# A minibinder for an EthD family reductase

The target was an EthD family reductase from a Rhodospirillaceae bacterium, or possibly one domain of it.

Target sequence: MSENILVVLTNPVAGKEDEFNDWYSNIHIQEICQLSGFKSAQRFKLGDAQMGPGGAHGYLAIYEIDGDPAAALEALKAARPDLNMTDALDRDTTSVLTFGAITAKVTAS

Starting binder, 94 residues: SFMKEVKDFVDEFIKTGKELASKLKDEKTLEEFFSKVKELNQEFNQEYGKKGKGLPEEERKFLKEQFKILYKAYAKNHNIYFGFKKKLEEAKKQ

Backbone model:
């Protein structure tokens, strides 16, 4: 189990959701997972069931980081000029954060 | 050989995409084009998508380079599809 994750919250540009999803699912997350320090990724769409107001983002990607998160972020920064990017990503609302685990994984018994 | 198989697949992906893109004229040819592009991309990732664990370093590096080539080719076809789709949608509104 990874001790660190990269959490990316995003929105498509209005009217470009299909273009955004195709790019993200079929290009972007796969390119990121080829970089040093990234070992897996999964995309999620904001669900219909919520405890309150949903939030400012329709989409989430979680990447498991292998090793030092600072090194993984440096690898991503170095790769960015070569990544295939899209005009369908709303860069103004994109949120990128790393988190470290502070517990062991707790499972239902 | 493994490296020849990977290169042949990527070469066929590029060739097929270019051939189908040259035939784009309507919604039917557009959807046939991108359906095939997605199918081949899914097949490549299913066949070669593990990160090369257990491969000799030479083959691992070669596979990484072939993925980079495939992603660039997919991105080109992705842009062709969504560009042409937008033109067709604009034409329908006229």
């Amino acid at each position: 189990m990874s001790e660190n994750i990269l959490v990316v919250l995003t929105n498509p540009v209005a009217g470009k959701e299909d273009e955004f999803n195709d790019w993200y699912s079929n290009i972007h997350i796969q390119e990121i997972c080829q970089l040093s320090g990234f070992k897996s990724a999964q995309r999620f769409k904001l669900g219909d069931a919520q405890m309150g107001p949903g939030g400012a983002h329709g989409y989430l990607a979680i990447y498991e980081i292998d090793g030092d998160p600072a090194a993984a972020l440096e690898a991503l920064k170095a790769a960015r000029p070569d990544l295939n990017m899209t005009d369908a990503l709303d860069r103004d609302t994109t949120s990128v954060l790393t988190f470290g685990a502070i517990t062991a994984k707790v499972t239902a018994s | 050989s493994f490296m020849k198989e990977v290169k042949d697949f990527v070469d066929e992906f590029i060739k097929t995409g270019k051939e189908l893109a040259s035939k784009l004229k309507d919604e039917k040819t557009l959807e046939e084009f991108f359906s095939k592009v997605k199918e081949l991309n899914q097949e490549f990732n299913q066949e070669y998508g593990k990160k090369g664990k257990g491969l000799p370093e030479e083959e691992r590096k070669f596979l990484k380079e072939q993925f980079k080539i495939l992603y660039k080719a997919y991105a080109k076809n992705h842009n062709i599809y969504f560009g042409f789709k937008k033109k067709l949608e604009e034409a329908k509104k006229q």

The site on the target comprised helical residues D18, E19, D22, W23, N26, I27, Q30, E31 and Q34, plus loop residue N84. The binder faced it with helices 2 and 3.

All structures and outcomes were computed predictions, and none was measured in a laboratory. Each variant was compared with its parent, the best design up to that point.

## The middle of the binding face

The first variant changed Y to L at position 71, where tyrosine lay against target Q30, E31 and Q34. Interaction was predicted to be favoured, and this became the parent. Leucine kept target Q30 and E31, while binder F67 gained target Q30 and Q34, and binder H78 reached target I27. The smaller side chain probably let its neighbours settle closer.

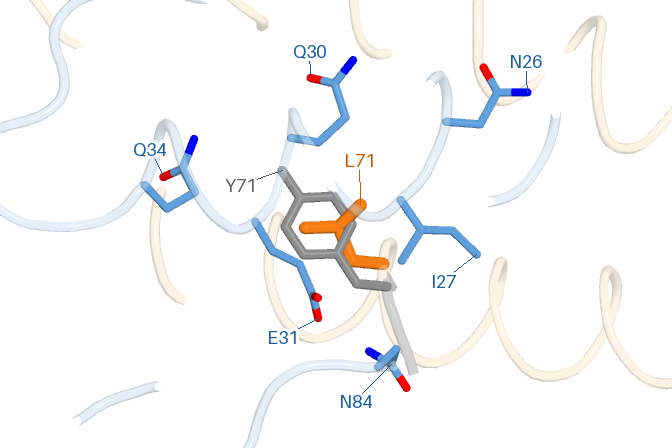
Y to L at position 71 near target Q30, E31 and Q34, with the old side chain gray, the new orange and target residues blue. Each close-up shows one of several predicted models, with close polar atoms joined by dashes; the text goes by what most predictions agree on, which may be fewer bonds.

Next came K to P at position 38 with N to D at position 45, where the old residues grazed target D22 and Q30, respectively. The modelled hold was far weaker, so the parent stayed. Binder D45 had no steady contact, and K64 and A75 lost theirs. Proline may have distorted helix 2, or aspartate may have suited this acidic site poorly.

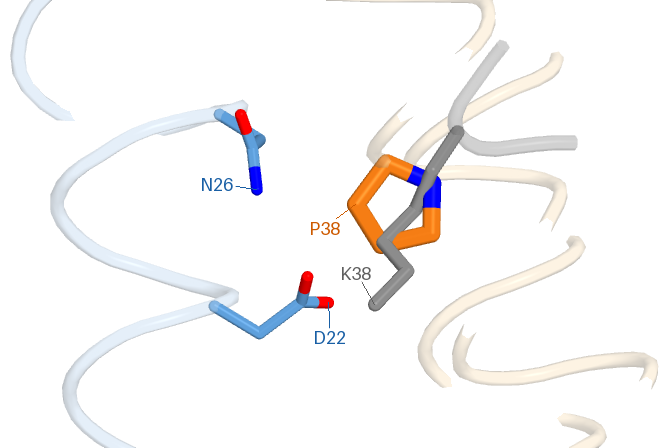
K to P at position 38, with target D22 and N26.

## Around target D22 and N26

H to R at position 78 replaced a ring that touched target E19, D22, W23 and I27 and hydrogen-bonded to D22. The binder was expected to bind far more loosely, and histidine stayed. Arginine formed a salt bridge with target D22 and bonded to the E19 backbone, but lost I27, while binder A75 left target N84. Charge pairing apparently could not replace a compact fit.

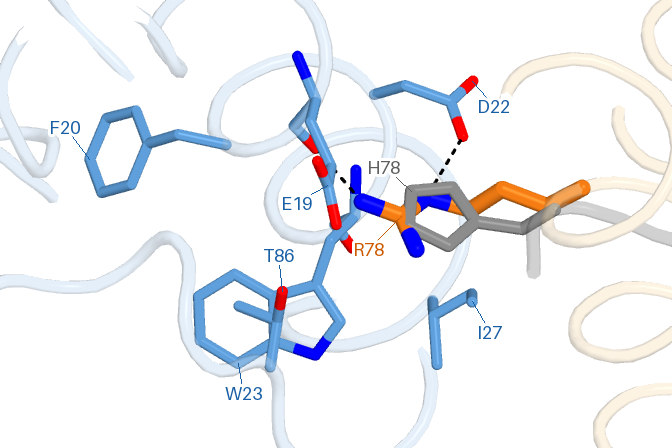
H to R at position 78, with target E19, D22, W23 and I27.

F to H at position 34 altered a ring resting on target D22. Predicted affinity was roughly maintained, and the parent stayed. Histidine hydrogen-bonded to that aspartate and contacts appeared elsewhere, but binder F67 left target Q30. Gains and losses may have cancelled.

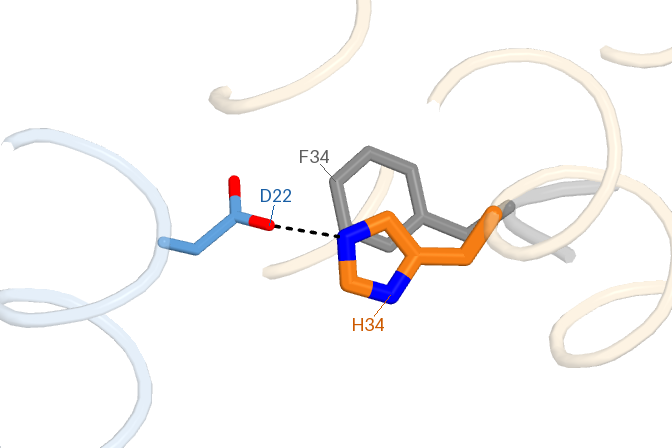
F to H at position 34, with target D22.

N to H at position 45, which skimmed target Q30, was paired with H to R at position 78, in the target E19, D22, W23 and I27 patch. Interaction was predicted to be strongly disfavoured, and neither was kept. Binder H45 leaned on target Q30, while R78 again made its salt bridge and lost target I27. Given its effect alone, arginine was the likely cause.

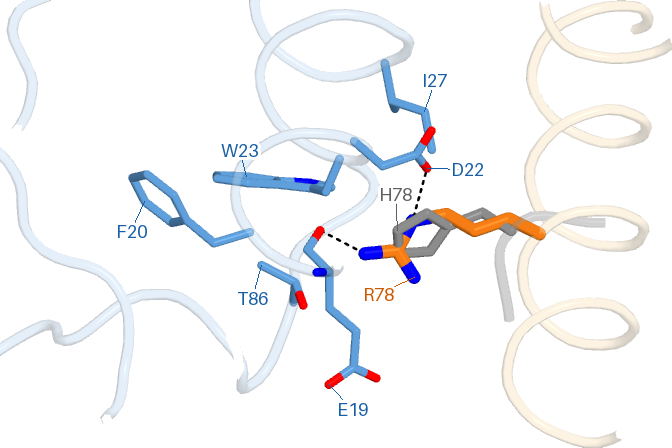
H to R at position 78, with target E19, D22, W23 and I27.

N to S at position 45 came with F to Y at position 82. The asparagine brushed target Q30, and the phenylalanine covered target D18, E19 and D22. The computed hold was weaker, and both changes were dropped. Serine lacked a steady contact, while tyrosine bonded to the target's D18 backbone and kept E19 but left D22. Either loss could have contributed.

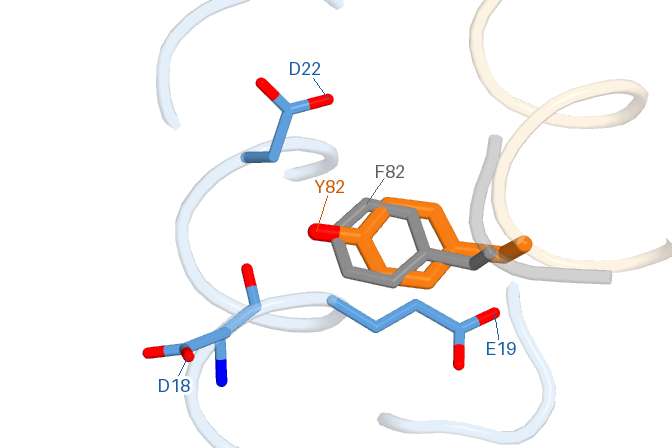
F to Y at position 82, with target D18, E19 and D22.

Another variant combined N to L at position 41 with Y to L at position 74. The asparagine grazed target N26; the tyrosine lay across target D22, N26 and I27, hydrogen-bonding to D22 and N26. Much looser binding was expected, so the parent stayed. Both leucines touched target N26, but the tyrosine's hydrogen bonds vanished and binder F34 left target D22. Nonpolar contact seemingly could not compensate.

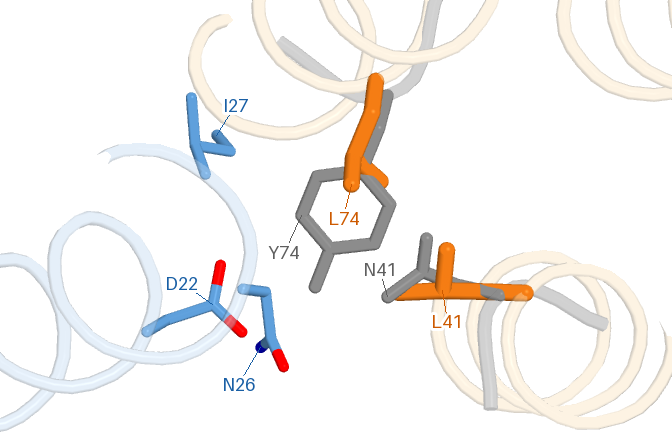
Y to L at position 74 and N to L at position 41, with target D22, N26 and I27.

Y to H at position 74 changed that same partner of target D22, N26 and I27 on its own. Predicted affinity decreased, and tyrosine stayed. Histidine touched only target I27, although binder K68 gained a salt bridge with target D82. The shorter ring probably could not reach the original hydrogen-bond partners.

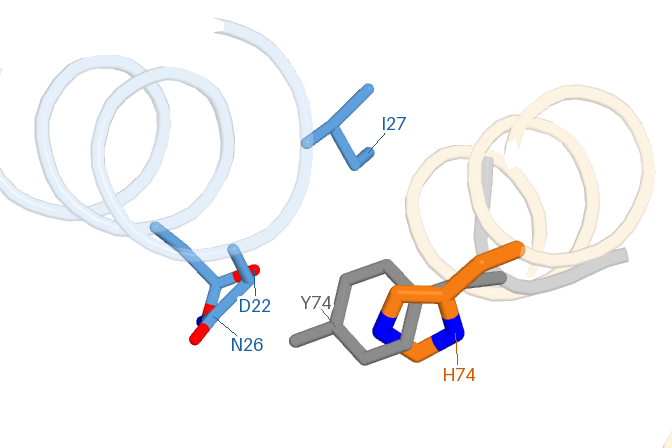
Y to H at position 74, with target D22, N26 and I27.

## Beside target Q30 and Q34

N to F at position 45 accompanied F to I at position 67. The asparagine skimmed target Q30, while the old phenylalanine met target Q30 and Q34. Modelled interaction was favoured, and this variant became the parent. Binder F45 now covered target Q30, and binder I67 kept target Q34. Nonpolar groups can rest against glutamine's methylenes, so sharing this surface may have improved the fit, though neither change was tested alone.

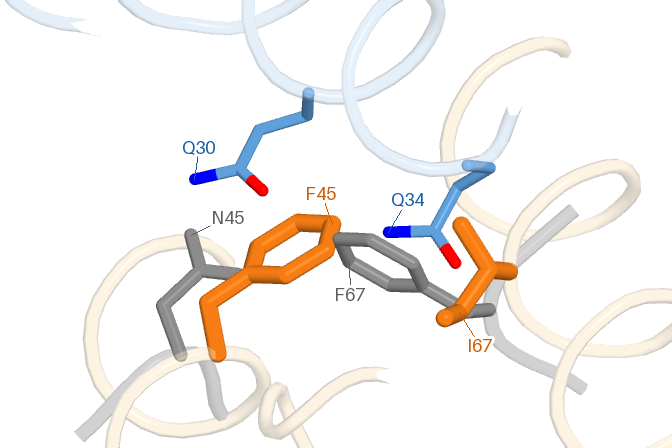
F to I at position 67 and N to F at position 45, with target Q30 and Q34.

## Along binder helix 3

H to I at position 78 removed the ring nestled against target E19, D22 and W23. The target was predicted to be held far more weakly, and the change was dropped. Isoleucine only grazed target D22, and binder F82 lost target D18 and D22. A branched, nonpolar side chain apparently replaced neither histidine's shape nor its hydrogen bond.

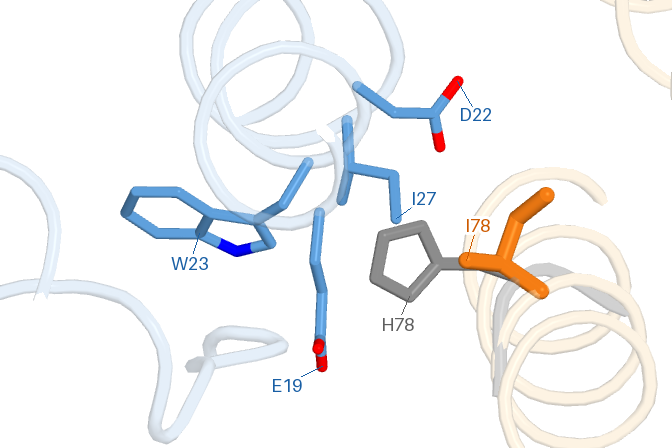
H to I at position 78, with target E19, D22, W23 and I27.

L to R at position 71 replaced the leucine against target Q30 and E31. The binder was expected to bind much more loosely, so leucine stayed. Arginine kept target Q30 and bonded to the N26 backbone but lost E31, while binder K64 and I67 lost their contacts with target Q34. As with tyrosine, a larger residue may have displaced its neighbours.

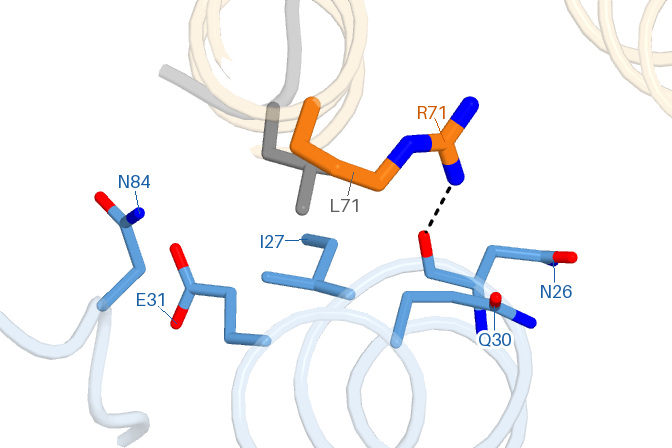
L to R at position 71, with target N26, Q30 and E31.

Y to F at position 74 removed only the hydroxyl from the residue hydrogen-bonded to target D22 and N26. Computed affinity fell sharply, and the parent stayed. The ring still met target N26 and I27, but its hydrogen bonds disappeared, as did that between binder H78 and target D22. The hydroxyl probably organised this polar network.

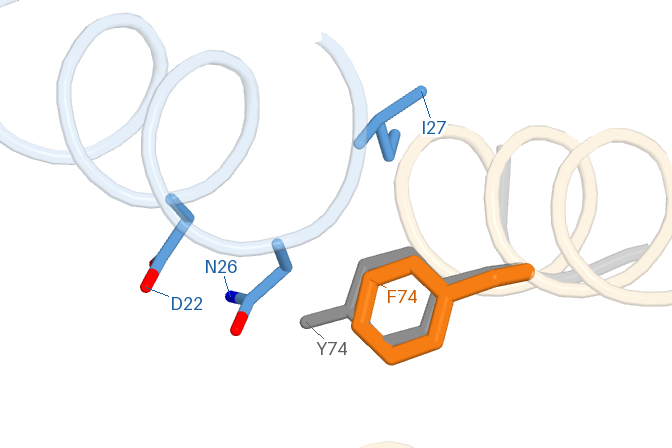
Y to F at position 74, with target D22, N26 and I27.

K to N at position 64 came with Y to T at position 74. The lysine had bonded to the target's Q34 backbone, the tyrosine to target D22 and N26. Interaction was predicted to be heavily disfavoured, and neither was kept. Asparagine made no steady contact, and threonine reached only target I27. The other variants at position 74 suggested that losing tyrosine mattered most.

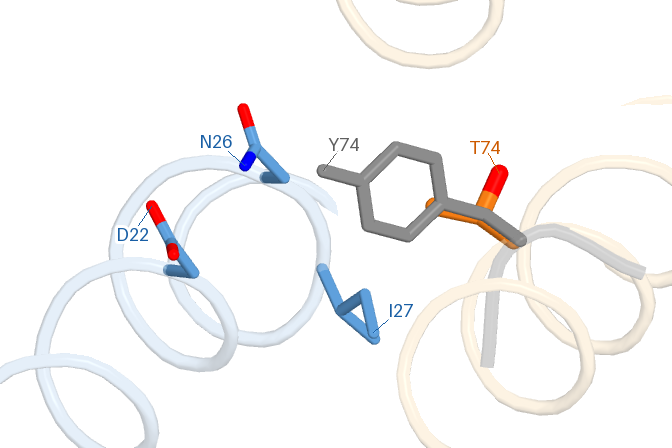
Y to T at position 74, with target D22, N26 and I27.

Y to N at position 74 and F to K at position 82 replaced rings that together spanned target D18, E19, D22, N26 and I27. The modelled hold was far weaker, so the parent stayed. The binder could not be placed reliably, leaving no contacts to explain the result.

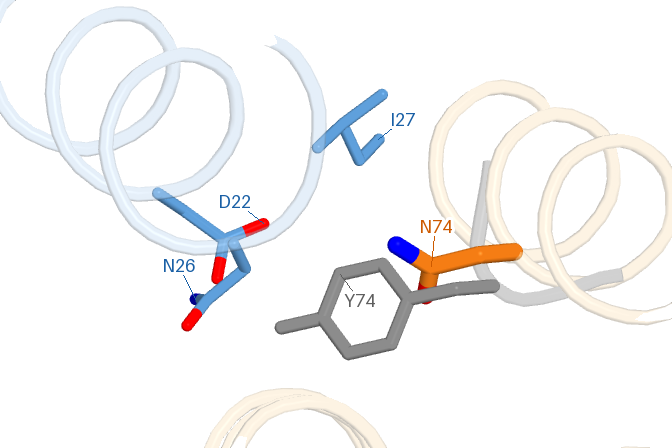
Y to N at position 74, with target D22, N26 and I27.

## Binder position 64, the loop and helix 2

K to R at position 64 exchanged the lysine bonded to the target's Q34 backbone. The binder was expected to bind about as before, and the parent stayed. Arginine merely brushed that glutamine, suggesting the hydrogen bond contributed little.

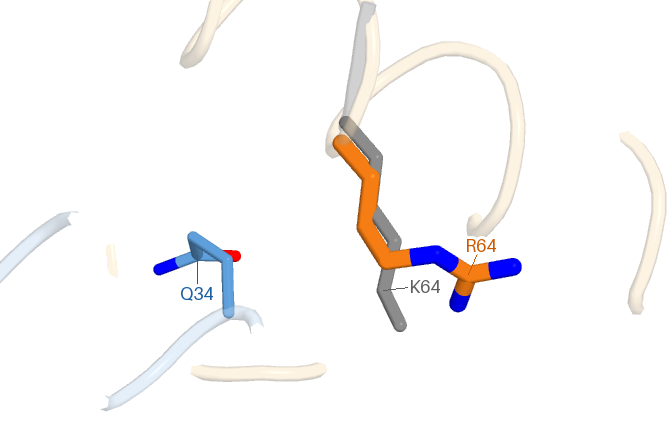
K to R at position 64, with target Q34.

K to D at position 51 reversed the charge of a loop residue with no lasting target contact. Predicted affinity was essentially maintained, and the change was not kept. Aspartate also found no partner, probably lying too far from the target.

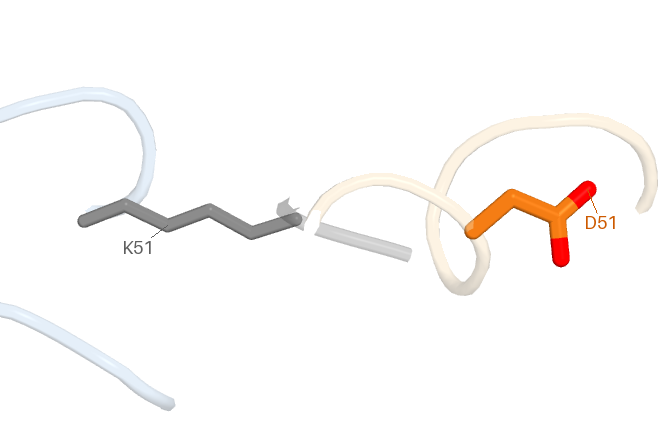
K to D at position 51, with the old binder laid onto the new pose and no target residue near enough to draw.

K to I at position 64 removed the amine that bonded to the target's Q34 backbone. Modelled interaction was largely unaffected, and the parent stayed. Isoleucine only skimmed the glutamine, so positive charge seemed dispensable here too.

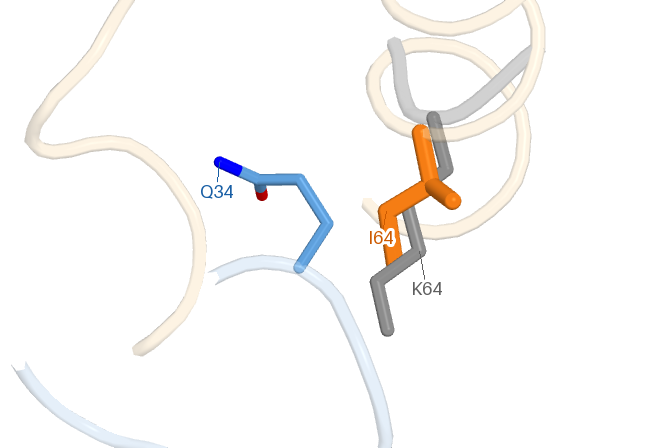
K to I at position 64, with target Q34.

K to P at position 64 replaced the same partner of target Q34. The target was predicted to be held about equally tightly, and lysine stayed. Proline made only glancing contact with that glutamine. It often disrupts helices, and the contacts did not explain why it was tolerated.

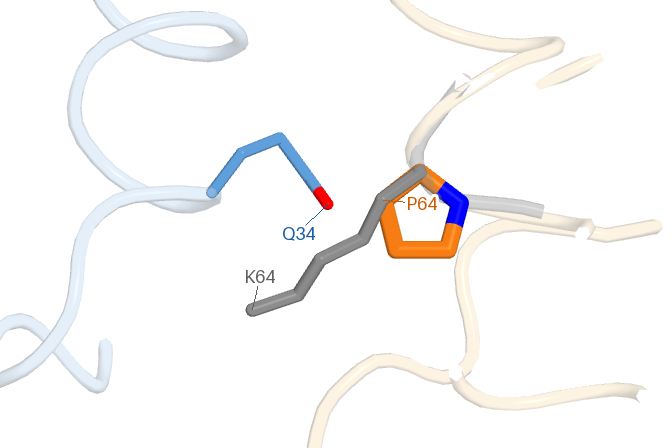
K to P at position 64, with target Q34.

N to R at position 41 changed a residue that, in this parent, hydrogen-bonded to the target's N26 backbone. Binding was expected to be much as before, and the parent stayed. Arginine kept the bond and also leaned on target N26, which apparently added little.

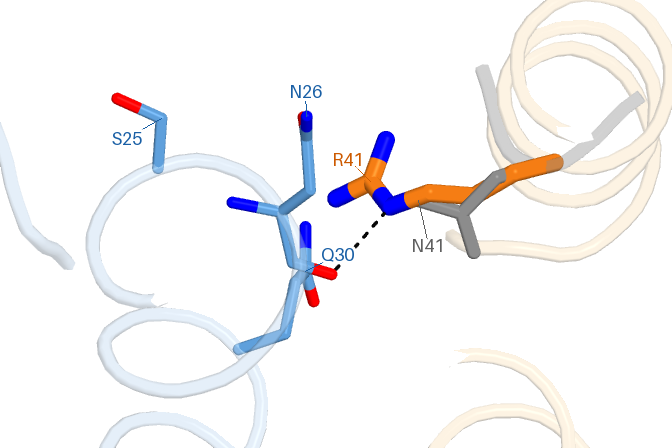
N to R at position 41, with target S25, N26 and Q30.

## The whole interface

The best design carried Y to L at position 71, N to F at position 45 and F to I at position 67. It was predicted to bind better than the start, with a confidently modelled interface.

Final sequence: SFMKEVKDFVDEFIKTGKELASKLKDEKTLEEFFSKVKELNQEFFQEYGKKGKGLPEEERKFLKEQIKILLKAYAKNHNIYFGFKKKLEEAKKQ

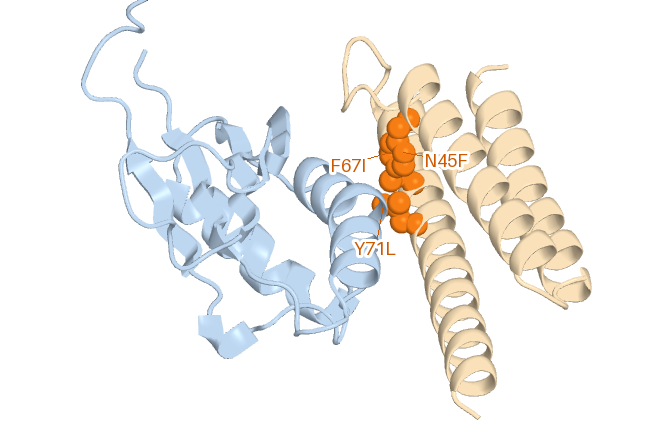
The final complex, with the target pale blue, the binder pale orange and side chains that differ from the start as orange spheres.

The predictions favoured a binder anchored by rings able to hydrogen-bond: Y74, reaching target D22 and N26, and H78, bonding to target D22 beside W23. Around these they favoured nonpolar side chains, namely a modest-sized L71, the F45 and I67 pair over target Q30 and Q34, and probably F82, though it was never changed alone. Binder positions 34, 41, 51 and 64 tolerated the single changes tried without clear gain. The predictions argued against replacing Y74 or H78, against arginine at position 71 or 78 despite the acidic site, and against combining proline at 38 with aspartate at 45.